# An antibody Fv against a PqqD family peptide chaperone

The target is an HPr-rel-A system PqqD family peptide chaperone from a Planctomycetota bacterium, or possibly one domain of it: MQSLKKRSDLLVEEIEDEVVIYDPRTHRVHHLNPMASIIWELFDVSVSPQEIVKEIVEALKTDSSTVEKDVQETLKHLQERGLLE

The starting Fv: VH: EVQLVESGGGLVQPGGSLRLSCAASGFIIGGGWVHWVRQAPGKGLEWIGEISIILRIINVHEKFKDRFTISVDKAKNSAYLQMNSLRAEDTAVYYCTRSALGPGKPGNFDVWGQGTLVTVSS VL: DIQLTQSPSSLSASVGDRVTITCRASESVSFYDTDFLQWYQQKPGKAPKLLIYAADKLQSGVPSRFSGSGSGTDFTLTISSLQPEDFATYYCQQYNIGSTFGQGTKLEIK

The predicted pose of the binder on its target:
């Protein structure tokens, strides 16, 4: 199990239930879709991908394999853009 | 100290409206679930509904869905229950309560307010 | 709605007794590896107090004489050695499909 952590130097806004992130190091803007926005915000209250998956599955009473796929894709996306440390 | 405090209860005539407030202190109200539960005099507990800002979920029980609305104001660290078209059977003590996010935590109401009495009578 | 039926509706017991209260759900309150079944204590004029969550987990600050057991549709709250301060009404609650409460069990101390 590996801990994931948001970078603290990002500027984060919420627009219409979606997260928008400005990265001051690269001067890029990242717009997260609704599911990615939920996952991003769960990093504030969860410390592992497995906890995030279980939280969403339990809250939405939905298929765990679909949620796991979405979490893994979102984590990959966030890591590739350097938004996690 | 973690605390919830309800306000806004009182006497209201049938057909009237009332907005209950639930102020949180010692924690961020938008970081978990807020629930509303009521208890008519001498009766058991009845769940009304819930809201999670992070999960973007608002659920109100079908019995109340057309008359009651739940919301949160993050800036005021408060939740609200808007009640419309009130009836005598809505007379009850109204509680707000919370549950944390996390595995096994949804639905475990670990902090309750003291309750606010709503009396619907002519 | 999932209906929760508690038994008994009321009981009287003496200090030191072992007391059990049951809660039966009309359908499963389990989702994956979690039973979404809680137990609360409510004293007159007070808000409910969480005792047990997820069927068998003791809430912080609750005396160890309280315990929960069961799974699926059948659950039990046990007080291993009744104390005078345990006079109260006890409720079970589910959160698998919305939330519902049992009708309550009033515990009177002889």
């Amino acid at each position: 199990m590996q801990s994931l952590k948001k970078r603290s130097d990002l500027l984060v806004e919420e627009i219409e239930d979606e997260v928008v992130i400005y990265d001051p190091r690269t001067h890029r803007v990242h717009h997260l879709n609704p599911m990615a926005s939920i996952i991003w915000e769960l990093f504030d209250v969860s410390v592992s991908p497995q906890e995030i998956v279980k939280e969403i599955v339990e809250a939405l009473k939905t298929d765990s394999s679909t949620v796991e796929k979405d979490v893994q894709e979102t984590l990959k996306h966030l890591q590739e853009r350097g938004l996690l440390e | 100290e973690v605390q919830l405090v309800e306000s806004g209860g009182g006497l209201v005539q049938p057909g009237g409206s009332l907005r209950l407030s639930c102020a949180a202190s010692g924690f961020i109200i938008g970081g978990g679930w807020v629930h509303w539960v009521r208890q008519a005099p001498g009766k058991g507990l009845e769940w009304i509904g819930e809201i999670s800002i992070i999960l973007r979920i608002i659920n109100v029980h079908e019995k109340f869905k057309d008359r009651f609305t739940i919301s949160v104001d993050k800036a005021k660290n408060s939740a609200y229950l808007q009640m419309n078209s009130l009836r005598a059977e809505d007379t009850a003590v109204y509680y707000c309560t919370r549950s944390a996010l996390g595995p096994g935590k949804p639905g475990n109401f670990d902090v309750w307010g003291q309750g606010t009495l709503v009396t619907v009578s002519s | 709605d999932i209906q929760l039926t508690q038994s008994p509706s009321s009981l009287s017991a003496s200090v030191g007794d072992r007391v059990t209260i049951t809660c039966r759900a009309s359908e499963s309150v389990s989702f994956y590896d979690t039973d979404f079944l809680q137990w609360y204590q409510q004293k007159p004029g007070k808000a409910p107090k969480l005792l047990i969550y997820a069927a068998d987990k003791l809430q912080s600050g609750v005396p160890s004489r309280f315990s929960g057991s069961g799974s699926g549709t059948d659950f039990t709250l046990t007080i291993s050695s009744l104390q005078p301060e345990d006079f109260a009404t006890y409720y079970c609650q589910q959160y698998n499909i919305g939330s519902t409460f049992g009708q309550g069990t009033k515990l009177e101390i002889k």

Numbering is sequential along each chain. Binder residues carry VH or VL, and all others belong to the target. Every structure and every effect on binding here comes from a computational model, with nothing measured.

The site is mostly helical, with hydrophobic I38, L42 and V45 among acidic side chains. CDR-H2 sits by E41 and L42 and reaches across to E14 and D17. CDR-H3 lies over V45, K54, E55 and E58, while CDR-L1 follows that helix toward K61. Each mutant is compared with the parent, the best design up to that point.

## CDR-L1 and CDR-H3 along the helices

The first swap is VL F31V, replacing a CDR-L1 ring that rests on V57, E58 and K61. Under this swap, predicted affinity holds about steady. Valine loses V57, but VL Y32, VL T34 and VL N96 pick up contacts with K54 or K61, which may compensate. The parent stays.

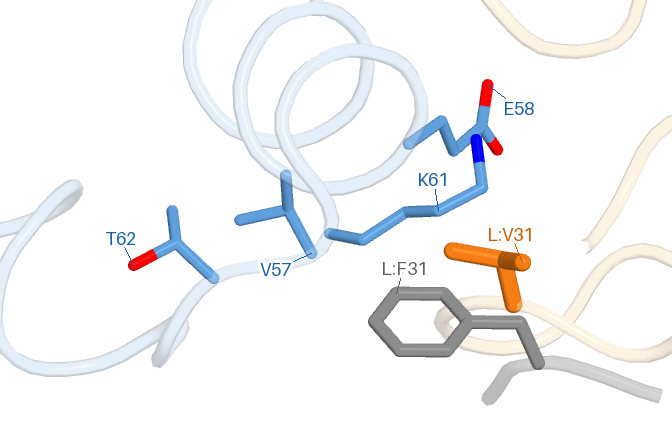
VL F31V beside V57, E58, K61 and T62, with the old side chain gray, the new one orange and target residues blue. Dashes in these pictures mark polar contacts in a single prediction; the text counts only contacts that most of the models share.

The next mutant combines VH I57D, VH L101K, VH P106H and VL D33Y. VH I57 grazes A59 and L60, VH L101 packs against V45 and E55, VH P106 brushes E58, and VL D33 forms a salt bridge with K54. Predicted affinity falls far below the parent's, and the complex cannot be placed reliably. Putting charges by hydrophobic residues or removing the salt bridge could each be responsible.

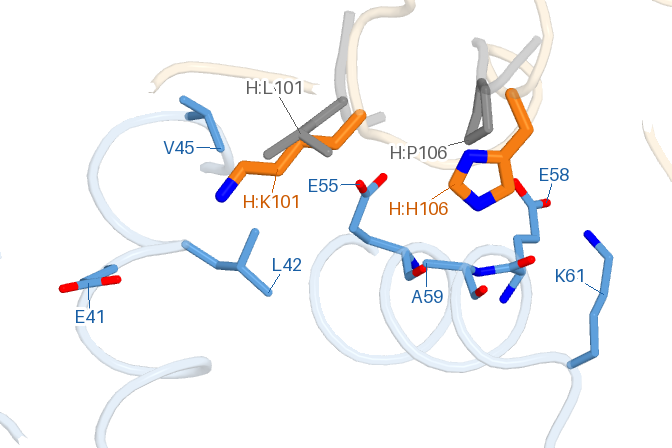
VH P106H and VH L101K laid onto the parent's pose, near L42, V45, E55 and E58.

VH L101Y changes only that CDR-H3 leucine on V45 and E55. It greatly strengthens predicted binding, and the mutant becomes the parent. Tyrosine has the same partners, so I suspect its broad ring simply covers the valine and the aliphatic stem of the glutamate better.

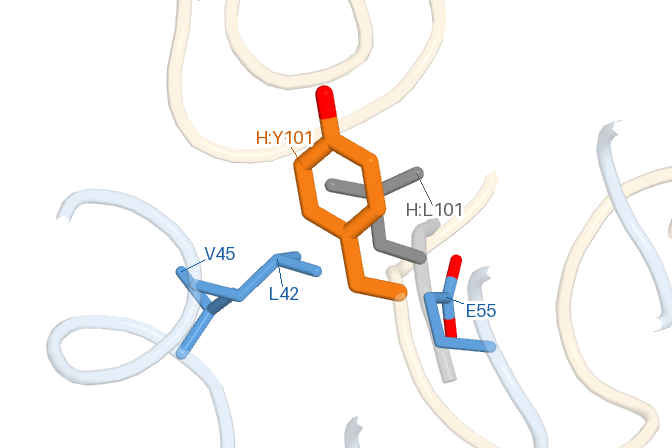
VH L101Y with L42, V45 and E55.

Now VH A100G and VH Y101G come with VL Y32D and VL F36Y. VH A100 has no steady partner, VH Y101 covers V45 and E55, VL Y32 leans on V57, and VL F36 on E58. Under these swaps, computed affinity drops steeply and no dependable pose emerges. The glycines remove a packing ring and probably loosen CDR-H3, though their effect is not isolated.

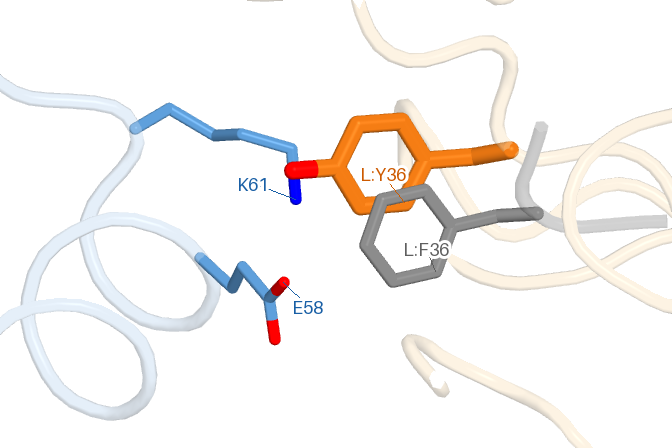
VL F36Y with E58 and K61.

## CDR-H2 and the loops around E58 and K61

VH L55R replaces a CDR-H2 leucine in loose contact with I38, L42, E55, I56 and A59. The mutant's predicted affinity is far lower than the parent's, with no convincing placement. Despite E55, these surroundings are mainly hydrophobic, and burying a guanidinium there is probably costly.

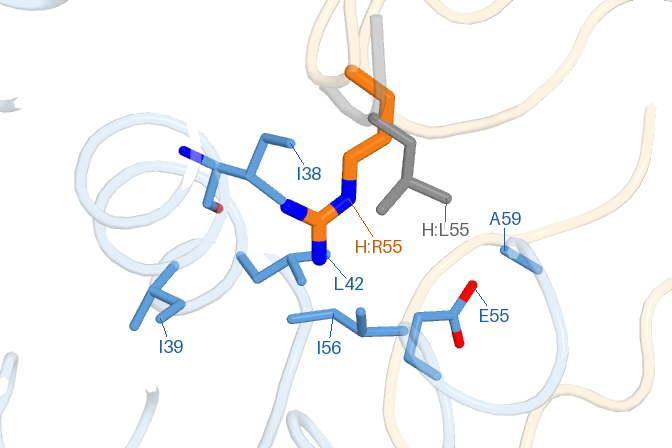
VH L55R laid onto the parent's pose, among I38, L42, E55, I56 and A59.

VL Y95F removes the hydroxyl from a CDR-L3 tyrosine that only skims K61. This sharply weakens predicted binding. Phenylalanine skims K61 too, so the contacts do not explain the loss.

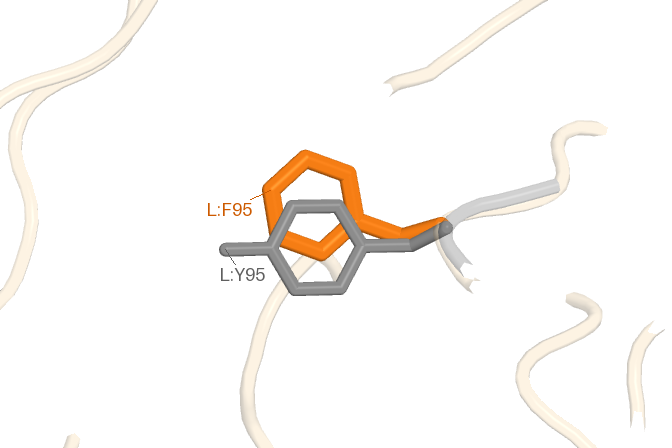
VL Y95F, with no target residue close enough to draw.

VH G104M adds a side chain where the CDR-H3 backbone hydrogen-bonds to E58. Under it, expected affinity goes down a long way and the pose becomes uncertain. The loop may need a conformation, or a closeness to the helix, that glycine allows and methionine does not.

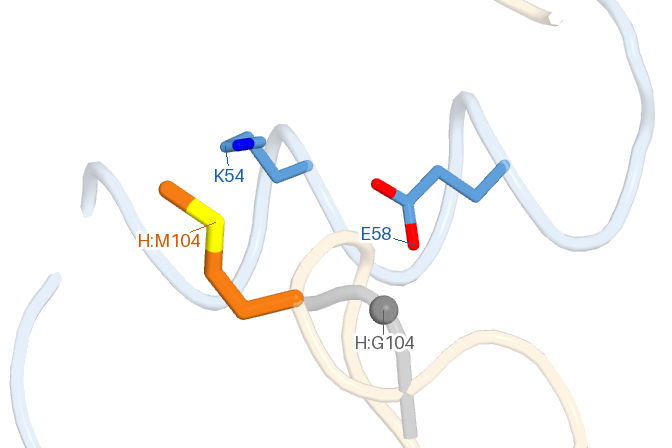
VH G104M laid onto the parent's pose, beside K54 and E58.

Next are VH L55F, VH Y101H, VL F31L and VL Y32F together. The VH residues sit loosely by I38 and L42 and firmly on V45 and E55, respectively; both VL rings touch V57, and VL F31 also meets E58 and K61. Modelled affinity is greatly reduced relative to the parent, without a trustworthy pose. Each swap looks fairly conservative, and I cannot assign the loss to any one.

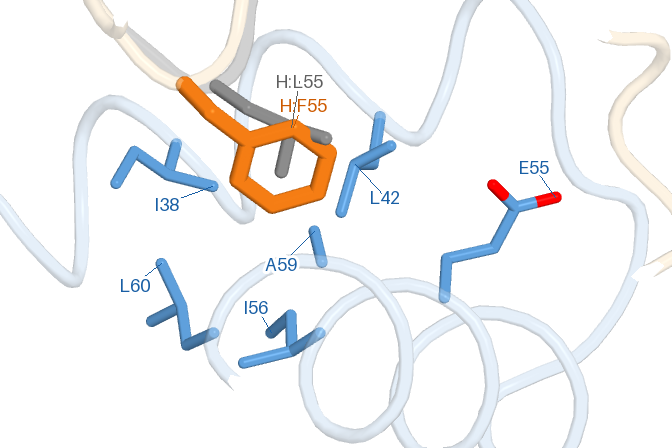
VH L55F among I38, L42, E55, I56, A59 and L60.

## The VH loops over I38, L42 and V45

Another mutant joins VH G31D, VH Y101M, VL F36Y and VL N96Q. In the parent, VH G31 grazes V45, VH Y101 covers V45 and E55, VL F36 rests on E58, and VL N96 hydrogen-bonds to K61 through backbone and side chain. The combination leaves predicted binding essentially unchanged and is not kept. VH D31 packs on V45, VH M101 keeps the tyrosine's partners, and VL Y36 adds a hydrogen bond to E58. VL Q96 loses the backbone bond and VL F31 leaves E58, so gains and losses may cancel.

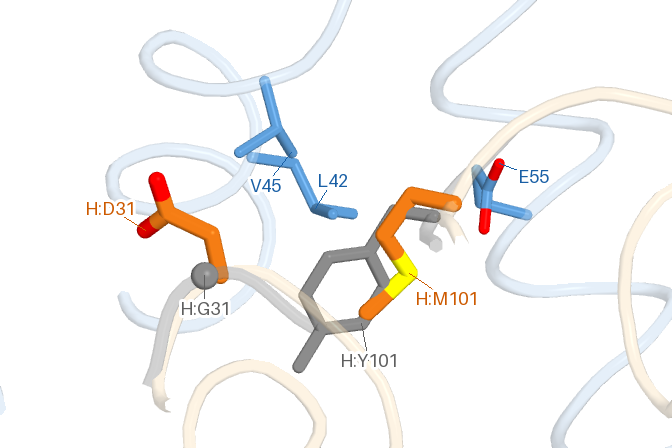
VH Y101M and VH G31D with L42, V45 and E55.

VH L55Y returns to the leucine that lightly touches I38, L42, E55, I56 and A59. Under this swap, predicted affinity goes up, giving a new parent. The ring packs against I38, A59 and L60, and the tyrosine hydrogen-bonds to E55. Nearby, VH I54 gains I38 and VH Y101 gains L42, although a few contacts elsewhere lapse. Tyrosine seems to suit a hydrophobic patch with an acidic edge, filling it and supplying a donor without a charge. Phenylalanine lacks that donor, but appeared only alongside other swaps.

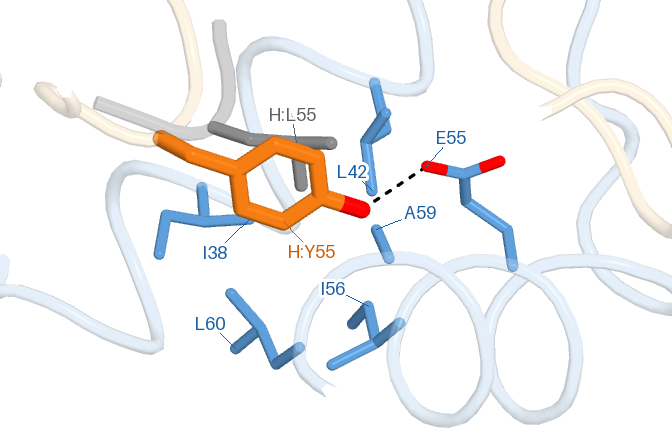
VH L55Y among I38, L42, E55, I56, A59 and L60.

## CDR-L1 and CDR-H1 at the rim

VL Y32D, alone this time, replaces a ring that lies on V57 and S64 and hydrogen-bonds to the S64 backbone. Predicted affinity roughly matches the parent's, and the parent stands. Aspartate keeps only V57. Its neighbour VL D33 loses the K54 salt bridge but also escapes the like charge of E58, perhaps an even trade.

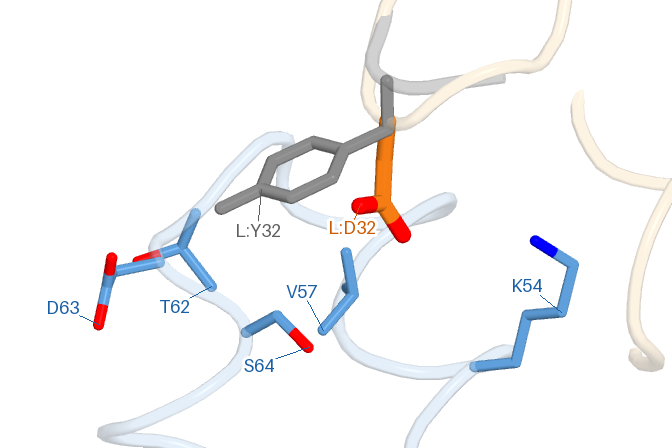
VL Y32D with K54, V57, T62, D63 and S64.

The same VL Y32D, at the ring on V57 and S64, now comes with VH G31R, VH G32A and VL S30Y. Of these other positions, only VH G31 reaches the target, lightly at V45. The set strengthens predicted binding, and all four swaps are carried forward. VH R31 packs on D44 and V45 and forms a salt bridge with D44. VL D32 takes over the K54 salt bridge from VL D33 and adds a backbone hydrogen bond to it, though it lies against the like-charged E58. VH Y55 and VH P103 also extend their packing. VH A32 and VL Y30 make no steady contact. The arginine is a plausible source of the gain, but it is never tested alone.

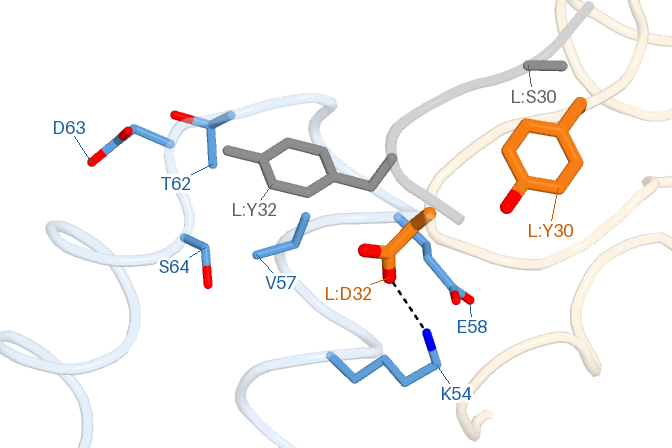
VL Y32D and VL S30Y with K54, V57, E58, T62, D63 and S64.

## CDR-H2 at E14, D17 and E41

VH R56I replaces an arginine that forms salt bridges with E14 and E41, packs on D17 and hydrogen-bonds to its backbone. Under this swap, computed affinity plunges and the model finds no reliable pose. Isoleucine can supply neither the charge nor the hydrogen bond, which likely explains it.

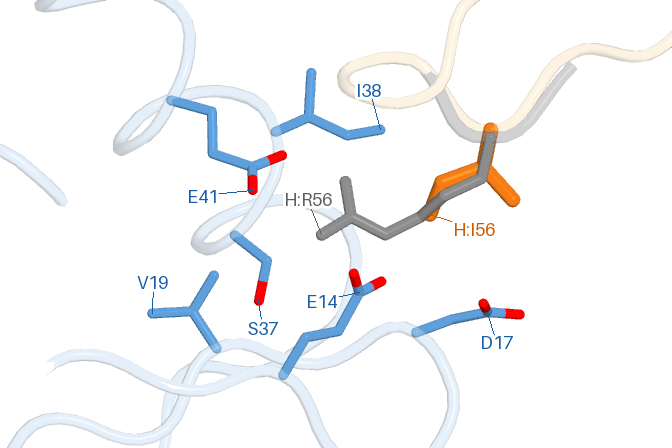
VH R56I laid onto the parent's pose, near E14, D17, I38 and E41.

VH R56L puts leucine in the same acidic cluster. Its predicted affinity is also far below the parent's. Here a pose survives, with leucine merely resting on D17 and some contacts elsewhere lost. Taken together, these mutants suggest that hydrophobic bulk cannot replace the arginine's polar interactions.

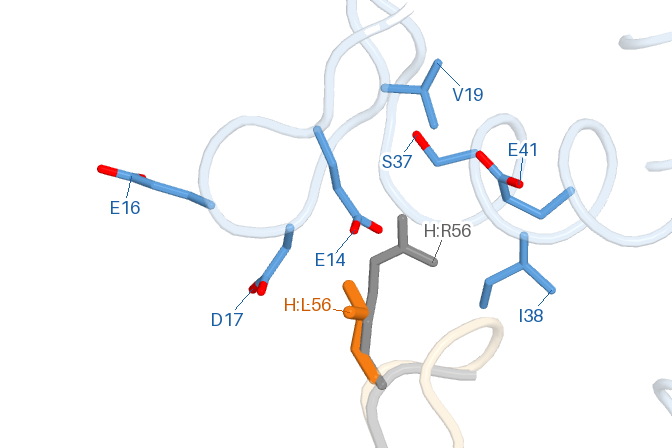
VH R56L near E14, D17, I38 and E41.

VH I53V trims a residue at the fringe of E41. It leaves expected binding about the same and is not adopted. Valine is just as peripheral, so the missing carbon probably did little at the interface.

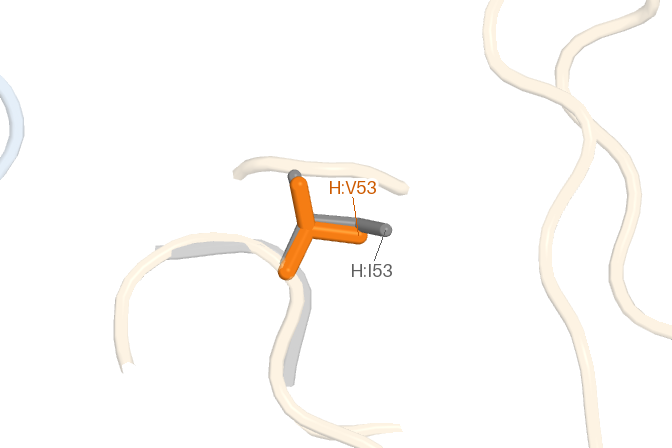
VH I53V, with no target residue within drawing range.

## CDR-H3 over V45 and E55

VH Y101I replaces the ring now lying across L42, V45 and E55. Under it, predicted affinity goes down, so tyrosine stays. Isoleucine keeps those partners, but VH Y55 loses L42 and VH P103 loses E55, while VH P106 gains E58 and A59. As with leucine, a branched side chain may cover this surface less well than the ring.

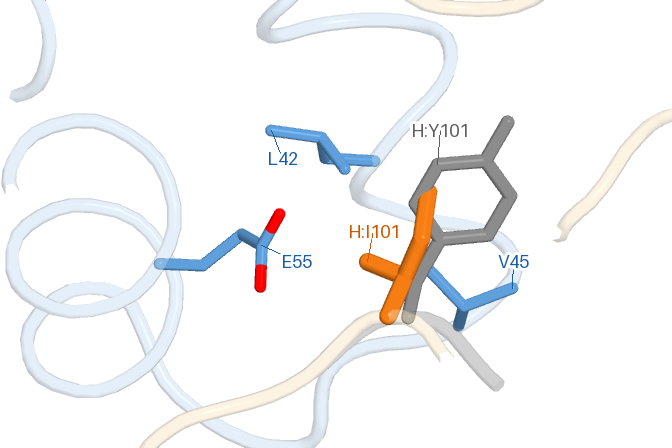
VH Y101I with L42, V45 and E55.

VH P103F changes the proline seated on E51, K54 and E55. The mutant's modelled affinity is much lower than the parent's. Phenylalanine retains E51 and K54 but misses E55, and VH Y55 on L42 and the VL N96 backbone bond to K61 are lost too. Proline probably holds the turn between VH G102 and VH G104, whose backbones bond to the helix.

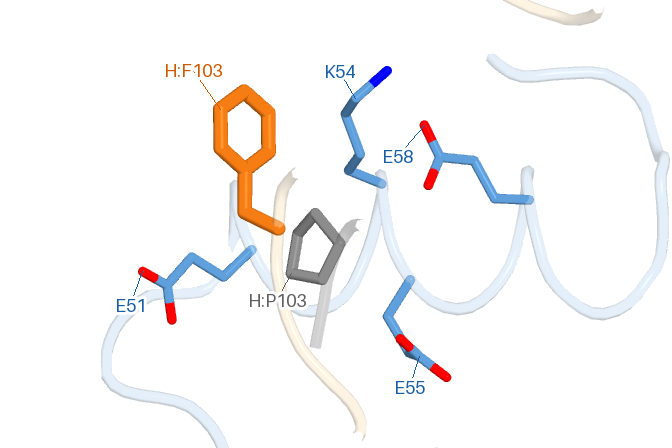
VH P103F with E51, K54, E55 and E58.

## The complex as a whole

The best design carries VH G31R, VH G32A, VH L55Y, VH L101Y, VL S30Y and VL Y32D. Its interface is modelled with confidence, and its predicted binding is far stronger than at the start.

Its sequence: VH: EVQLVESGGGLVQPGGSLRLSCAASGFIIGRAWVHWVRQAPGKGLEWIGEISIIYRIINVHEKFKDRFTISVDKAKNSAYLQMNSLRAEDTAVYYCTRSAYGPGKPGNFDVWGQGTLVTVSS VL: DIQLTQSPSSLSASVGDRVTITCRASESVYFDDTDFLQWYQQKPGKAPKLLIYAADKLQSGVPSRFSGSGSGTDFTLTISSLQPEDFATYYCQQYNIGSTFGQGTKLEIK

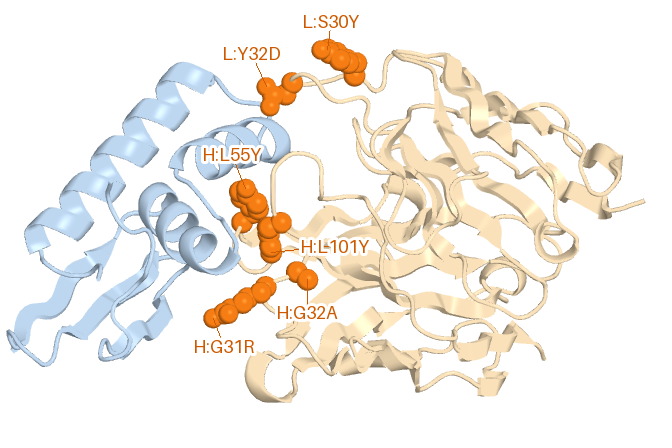
The final complex, with the target pale blue, the binder pale orange and side chains that differ from the start as orange spheres.

## What this target wants

The predictions favor tyrosines over the hydrophobic surface: VH Y101 across L42, V45 and E55, and VH Y55 among I38, L42, I56, A59 and L60, hydrogen-bonded to E55. They favor arginine at VH 56 for E14, D17 and E41, and a compact turn of VH G102, VH P103 and VH G104 against E55 and E58. VL Y95 is also preferred over phenylalanine, for reasons the contacts leave open.

At the rim, VH R31 facing D44 and VL D32 facing K54 belong to a favorable combination, without individual credit. VL 31, VL 32 and VH 53 each tolerate the smaller residue tried there alone.

The predictions argue against arginine at VH 55, aliphatic replacements at VH 56, branched aliphatics in place of the VH 101 ring, and added bulk at VH 103 or VH 104. On this acidic site, positive charge appears useful where it meets carboxylates directly and costly where hydrophobic residues surround it.